Shaping a nanobody against a RelE/ParE family toxin

The starting design is a 121-residue nanobody that sits across helices and a strand of its target, a type II toxin-antitoxin system RelE/ParE family toxin from Alphaproteobacteria. All structures and binding effects here are computed, not measured.

Target: MRRRRLVIAPEAEADLVEIEEQLLRVASSRTTNAFLGRIFAFLGGLQTASERGHRRDDIRRRLRIIGFERRLTIAFAVHEDRVDILRVFRAGRDWEAEFDEG

Starting nanobody: QVQLQESGGGLVQPGGSLRLSCAASGRTSSIYSSSWFRQAPGKEREFVATAILRFGATFYADSVQGRFTVSRDNAKNTVYLQMNSLKPEDTAVYYCAISKSAPNLFNYDYWGQGTQVTVSS

In silico complex, binder last:
């Protein structure tokens, strides 16, 4: 339906670098690259299906959270014409501490 | 500035194969990802495949998954699209495009001129 421009924040790119490094310690480069490919394909899909996941405006305005393959939590913000990928966390609830300021 | 030139298109029978090339020149050190798109007559341009240099990751449109492979030769600043098991539906002008950064991974500012692929018996 609605297409939004997708922007990957520097922090999300850094998160992806860390995920890559952790995976290479326990998996082949082929397996790691395949997983990363699926992540990027999923992110690209948010351009046309942006209003997914769970809204967490209680934590940050426009914040949404969606799980990916039960391994990652993707934090993103949906604006009128843009989707910002804010962070990519490994599964678990520690991500709330990254946003909890009060 | 980056200039992109596609080559390798042509006429091929259904079930055949072709390899497209996209040679980059200019300030190529800033390339973050290389992507292929295609446009058939009367249709909108559609995504085909991406190679992300930073991560070594690739991903594909569903319609080409398993038949097409994108790869890169960093020494030649060239990205390739190997197209196998070609179907008449793959007939289109194929374009390469690049992104210069992660924030703009899906926002393509540099495009080639296209190369025609025709799959017909």
């Amino acid at each position: 339906m609605r297409r939004r421009r997708l922007v990957i924040a520097p922090e999300a790119e850094a998160d992806l670098v860390e995920i890559e490094e952790q995976l290479l310690r326990v998996a082949s480069s082929r397996t790691t690259n395949a997983f990363l490919g699926r992540i990027f394909a999923f992110l690209g899909g948010l351009q046309t299906a942006s209003e997914r996941g769970h809204r967490r405006d209680d934590i940050r305005r426009r914040l949404r959270i969606i799980g990916f393959e039960r391994r990652l939590t993707i934090a993103f913000a949906v604006h009128e014409d843009r989707v910002d990928i804010l962070r990519v966390f490994r599964a678990g609830r520690d991500w709330e501490a990254e946003f909890d300021e009060g | 500035q980056v200039q992109l030139q596609e080559s390798g298109g042509g006429l091929v029978q259904p079930g055949g194969s072709l390899r497209l090339s996209c040679a980059a020149s200019g300030r190529t050190s800033s390339i973050y990802s290389s992507s292929w798109f295609r446009q058939a007559p009367g249709k909108e341009r559609e995504f085909v495949a991406t190679a992300i240099l930073r991560f070594g990751a690739t991903f594909y449109a569903d319609s080409v998954q398993g038949r097409f492979t994108v790869s890169r030769d960093n020494a030649k600043n060239t990205v390739y699209l190997q197209m196998n098991s070609l179907k008449p539906e793959d007939t289109a002008v194929y374009y390469c495009a690049i992104s210069k950064s992660a924030p703009n991974l899906f926002n393509y500012d540099y495009w080639g001129q296209g190369t025609q692929v025709t799959v017909s018996s």

Numbering is sequential along each chain, not an antibody scheme. In CDR2, Ile52, Phe55, Ala57 and Phe59 cover a largely hydrophobic target surface including Leu16, Val17, Leu36 and Phe40, while Arg54 forms a salt bridge with target Glu20. In CDR3, Leu105, Phe106 and Asn107 meet the target strand from Arg5 to Ile8. CDR1 contributes Tyr32, hydrogen-bonded to target Glu13. This design is the first baseline.

What does G56T/P103Y/L105W do? It ranks far lower. Trp105 reaches additional target residues, Glu13 and Leu16, and Tyr103 makes a backbone hydrogen bond with target Ile8. However, position 56 switches from target Asn33 to Glu20, which loses its salt bridge. The added bulk may displace useful contacts.

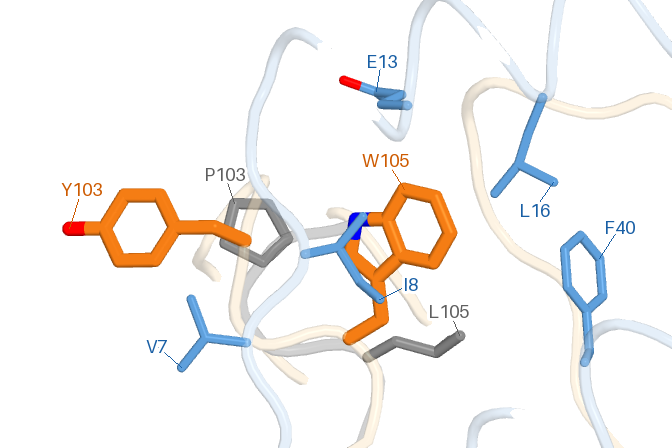
L105W/P103Y near target Ile8, Glu13, Leu16 and Phe40, with old side chains gray, new ones orange and target residues blue. Only one of the repeated predictions is pictured each time, with dashes for its possible hydrogen bonds; a bond that most other predictions lack is treated as absent in the text.

How does Y32R/N107Q fare? Predicted affinity decreases sharply. Despite its complementary charge, Arg32 does not keep tyrosine's contact with target Glu13. Gln107, one carbon longer than asparagine, loses the hydrogen bond to the target Leu6 backbone. Either loss could matter.

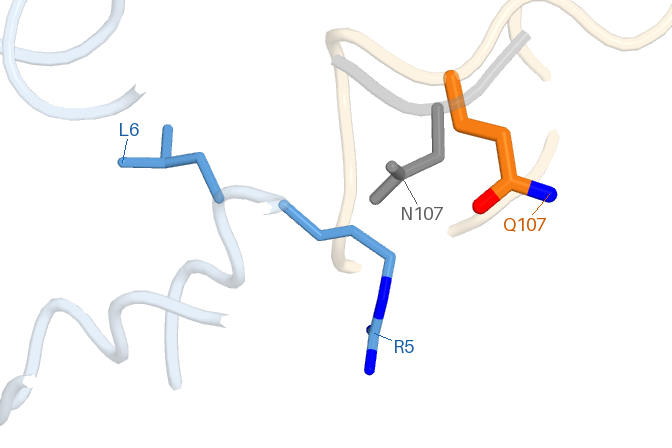
N107Q beside target Arg5 and Leu6.

What follows from F55P/A102P? The design is predicted to bind far worse. Phe55 lies between the target helices in the baseline, and Ala102 touches target Glu13. The variant cannot be placed reliably, so contacts cannot assign the loss to either proline.

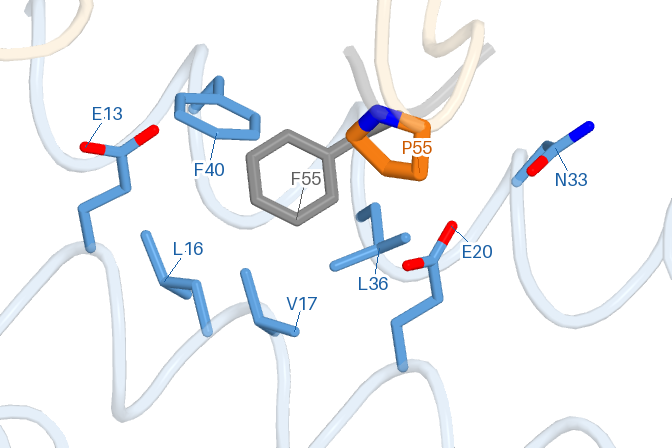
F55P laid onto the earlier pose, near target Leu16, Val17, Leu36 and Phe40.

Where does R54K/G56T/A102S rank? It ranks far lower. Lys54 pairs with target Glu13 instead of Glu20, Ser102 leaves that same Glu13, and binder Asn107 releases the strand. Thr56 again bonds to target Glu20, suggesting that threonine reseats CDR2.

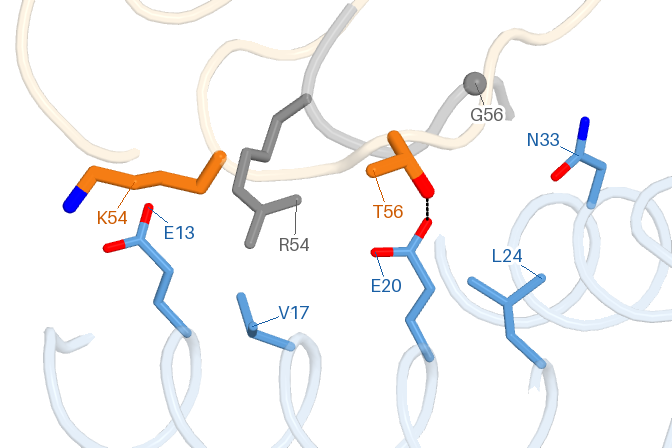
R54K/G56T with target Glu13, Glu20 and Asn33.

What is the effect of F55Y/G56K/L105F? It is predicted to be strongly deleterious. All three changes enlarge interface residues, so crowding is plausible, but there is no dependable pose to confirm it.

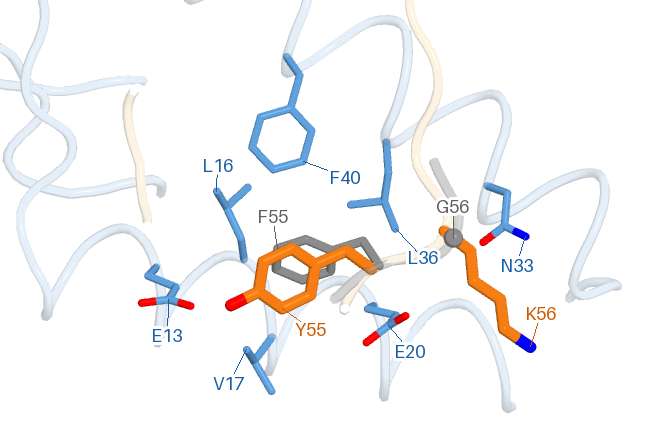
F55Y/G56K laid onto the earlier pose, near target Glu20, Asn33 and Leu36.

How does L105I/N107I compare? It underperforms in silico. Ile105 keeps leucine's contacts with target Ile8 and Phe40. Ile107 still rests against target Arg5, but its hydrocarbon side chain cannot hydrogen-bond to the target Leu6 backbone, a possible cost.

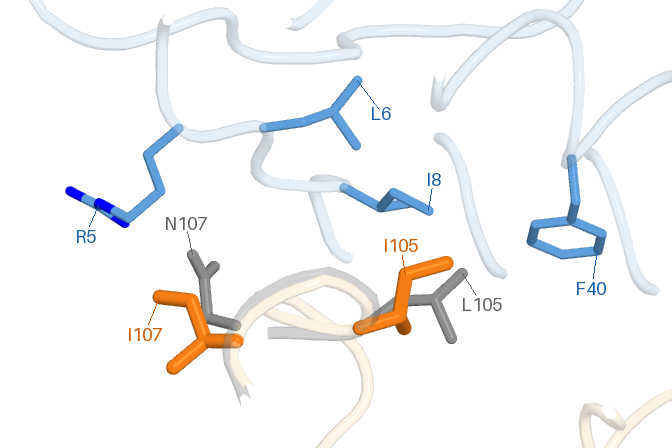
L105I/N107I with target Arg5, Leu6, Ile8 and Phe40.

What does S34A/G56S do? Predicted affinity increases, and this becomes the baseline. Binder position 34 has no stable target contact before or after, and Ser56 keeps glycine's backbone hydrogen bond to target Asn33. Contacts do not explain the gain, though serine might steady the loop with little added bulk.

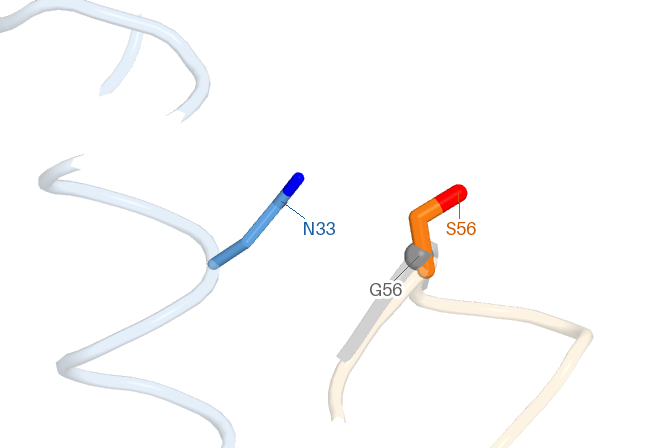
G56S beside target Asn33.

What happens with F59E/P103D? The design ranks far lower. Asp103 engages target Arg5 and Val7, but Glu59 gives up the ring's contact with target Phe40, and binder Arg54 moves from target Glu20 to Glu13. A carboxylate probably suits the nonpolar helix face poorly.

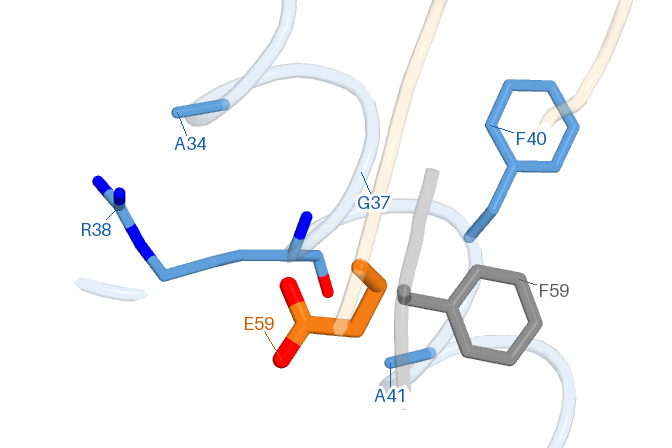
F59E near target Gly37, Phe40 and Ala41.

How does R54V/F59W fare? It is predicted to bind much worse. Trp59 retains target Phe40 and Ala41 and adds Gly37, while the short, uncharged Val54 loses the salt bridge to target Glu20. That loss may contribute, although the larger ring is not tested alone.

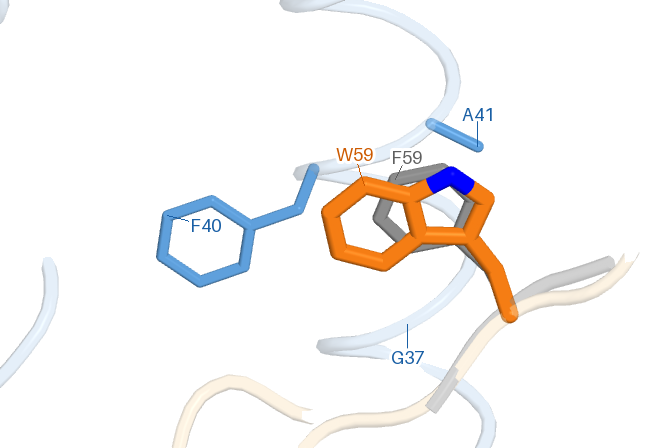
F59W against target Gly37, Phe40 and Ala41.

What about F59L/P103R? Predicted affinity decreases. Leu59 still touches target Phe40 and Ala41, perhaps less fully than a flat ring. Arg103 gains contact with target Val7, but binder Ser56 loses its bond to target Asn33.

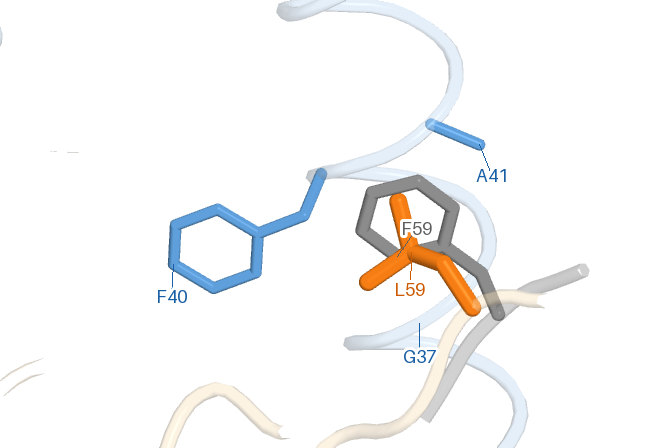
F59L with target Gly37, Phe40 and Ala41.

Where does Y32T/A102D/F106R land? It ranks far lower and docks differently. Thr32 moves from target Glu13 to Ile8 and Pro10, while Asp102 and Arg106 make no lasting contact. An acid beside target Glu13 and a charge beside target Leu6 may each disfavor the original pose.

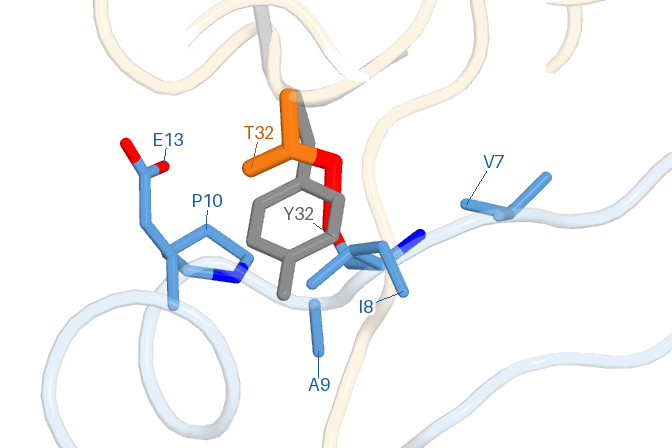
Y32T near target Ile8, Pro10 and Glu13, with the old binder laid onto the new pose.

What results from S56A/F106Y/N107I? The combination is predicted to be strongly deleterious. Ala56 preserves the bond to target Asn33, but Tyr106 leaves target Leu6 and Gly44 for Arg3 and Thr48, and Ile107 loses the strand hydrogen bond. Tyrosine's hydroxyl may fit poorly where phenylalanine sits.

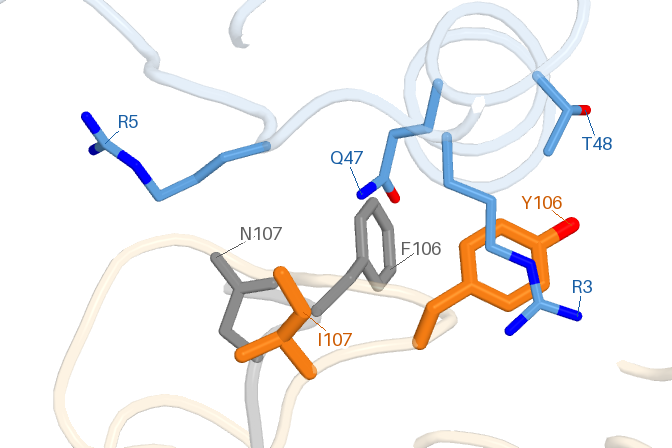
F106Y/N107I near target Arg3, Arg5, Gln47 and Thr48, with the old binder laid onto the new pose.

How does F55L/P103S compare? It underperforms heavily in silico. Leu55 no longer reaches target Leu36, and Ser103, like proline, only grazes the strand. The Arg54 salt bridge also disappears, as does the binder Leu105 contact with target Ile8, suggesting a disturbance across both loops.

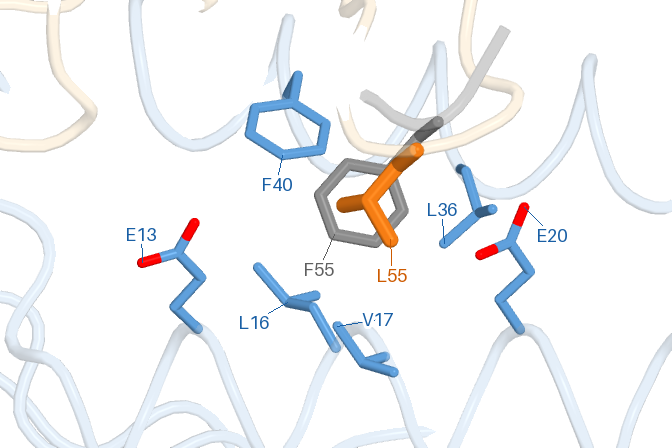
F55L among target Leu16, Val17, Leu36 and Phe40.

What does Y32R/F106Y do? Predicted affinity decreases steeply. Arg32 forms a salt bridge with target Glu13 this time, but the pose shifts and Tyr106 comes away from the target. This again suggests that position 106 tolerates a hydroxyl poorly.

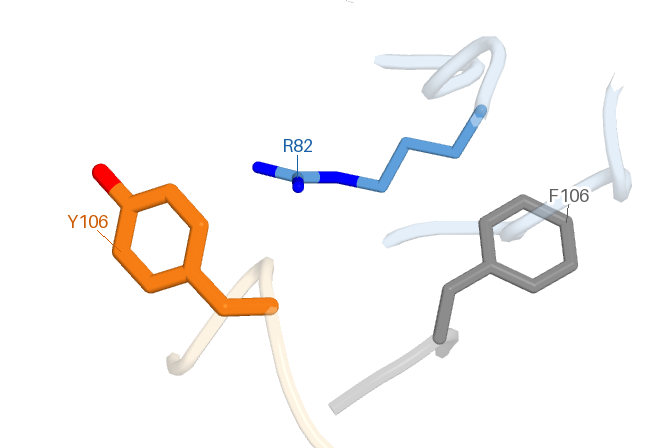
F106Y and target Arg82, with the old binder laid onto the new pose.

What follows from F55P/T58S/P103S? The design is predicted to bind better and becomes the baseline. Pro55 keeps all of phenylalanine's target partners, including Leu36, while Ser103 stays peripheral. Ser58 and Ser56 hydrogen-bond to target Asn33, and the Ser56 backbone now bonds to target Glu20. This network may outweigh the loss of the binder's Tyr32 hydrogen bond and Arg54 salt bridge. F55P and P103S both appear in earlier, much lower-ranked designs, so the accompanying changes evidently matter.

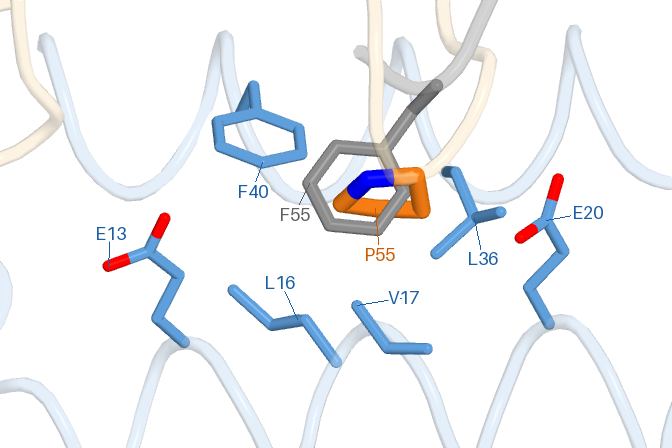
F55P among target Leu16, Val17, Glu20, Leu36 and Phe40.

How does P55A/F106W fare? It ranks far lower, with no trustworthy pose. Alanine may underfill proline's place between the helices, or tryptophan may crowd target Leu6 and Gly44, but neither idea can be checked against contacts.

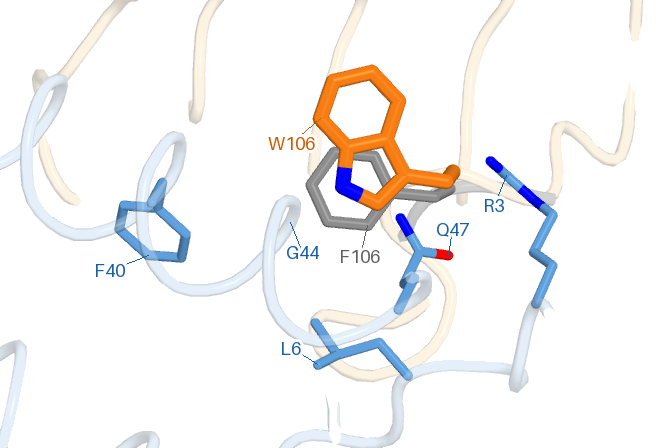
F106W laid onto the earlier pose, near target Leu6, Gly44 and Gln47.

What is the effect of I52T/N107K? It is predicted to be about neutral, and the baseline stays. Thr52, branched like isoleucine, still meets target Phe40. Lys107 makes no stable contact, but Asn107 by now only brushes target Arg5, so there is probably little to lose.

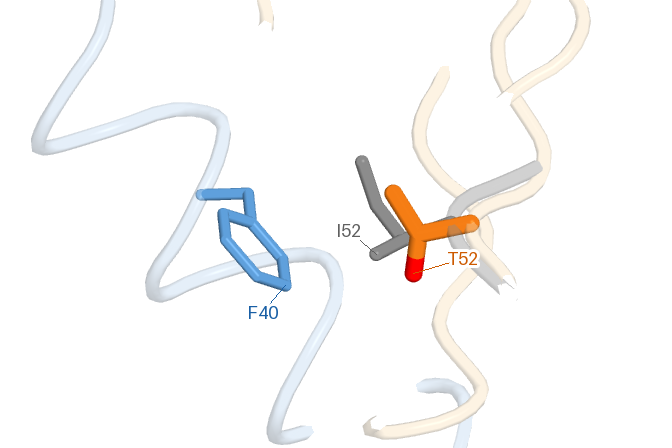
I52T beside target Phe40.

Where does I52V/P55I rank? It ranks lower. Both residues keep their target partners, although binder Arg54 loses target Val17. The contacts explain little; proline's constraint on loop shape may be what isoleucine lacks.

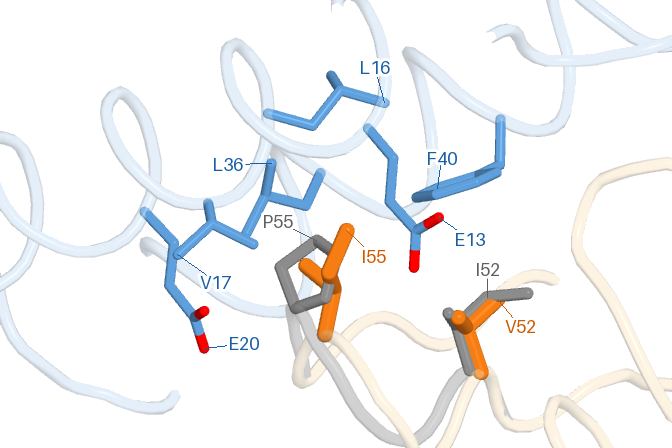
I52V/P55I with target Leu16, Val17, Leu36 and Phe40.

What happens with L53F/S99D? It outperforms the baseline in silico and is kept. Neither position contacts the target steadily, before or after. Yet binder Asn104 now meets target Arg5, and Leu105 gains packing and a backbone hydrogen bond with target Leu6, while Phe106 leaves target Gln47. The benefit is probably indirect, through CDR3 settling along the strand.

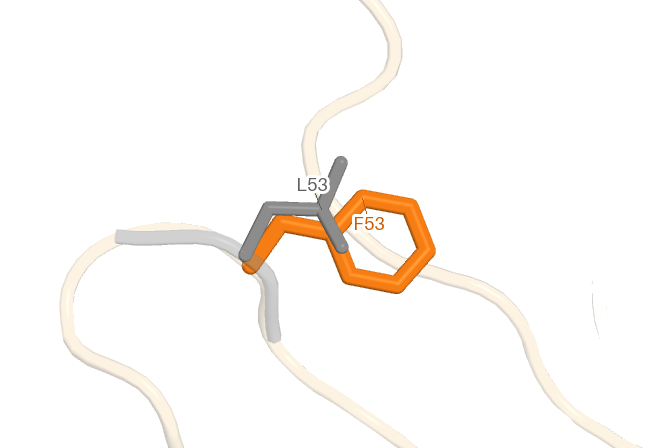
L53F, with no target residue close enough to draw.

That design is the best overall. It carries S34A/L53F/F55P/G56S/T58S/S99D/P103S, has a confidently modelled interface and is predicted to bind far better than the start.

Final nanobody: QVQLQESGGGLVQPGGSLRLSCAASGRTSSIYSASWFRQAPGKEREFVATAIFRPSASFYADSVQGRFTVSRDNAKNTVYLQMNSLKPEDTAVYYCAIDKSASNLFNYDYWGQGTQVTVSS

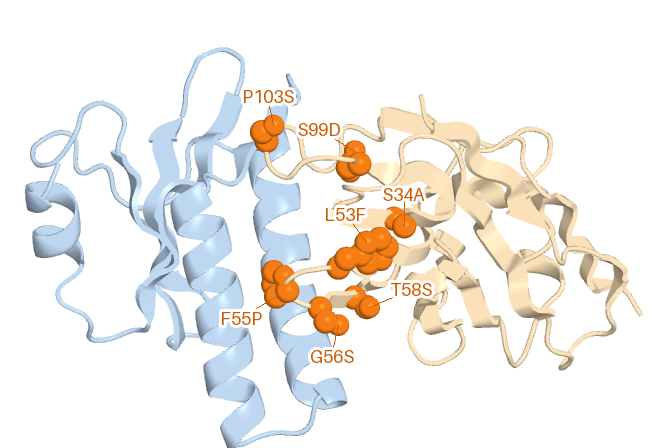
The final complex, with the target pale blue, the binder pale orange and side chains that differ from the start as orange spheres.

The predictions favor a binder that covers the target helices and pairs with the neighboring strand. Target Phe40 is the hub, surrounded by nonpolar binder residues Ile52, Pro55, Ala57, Phe59 and Leu105, though position 52 appears to accept threonine. Small polar serines at 56 and 58 supply hydrogen bonds to target Asn33 and Glu20, the setting in which Pro55 does well. In CDR3, small Ala102 and aliphatic Leu105 bond through their backbones to target Ile8 and Leu6, while Phe106 lays its ring against target Leu6 and Gly44.

The predictions disfavor designs with threonine or lysine at binder position 56, arginine at 32, aromatic rings at 105, or the tested replacements of Arg54, Phe59, Ala102 and Phe106. Because every change comes in a combination, these preferences are inferences about how the loops fit as a whole.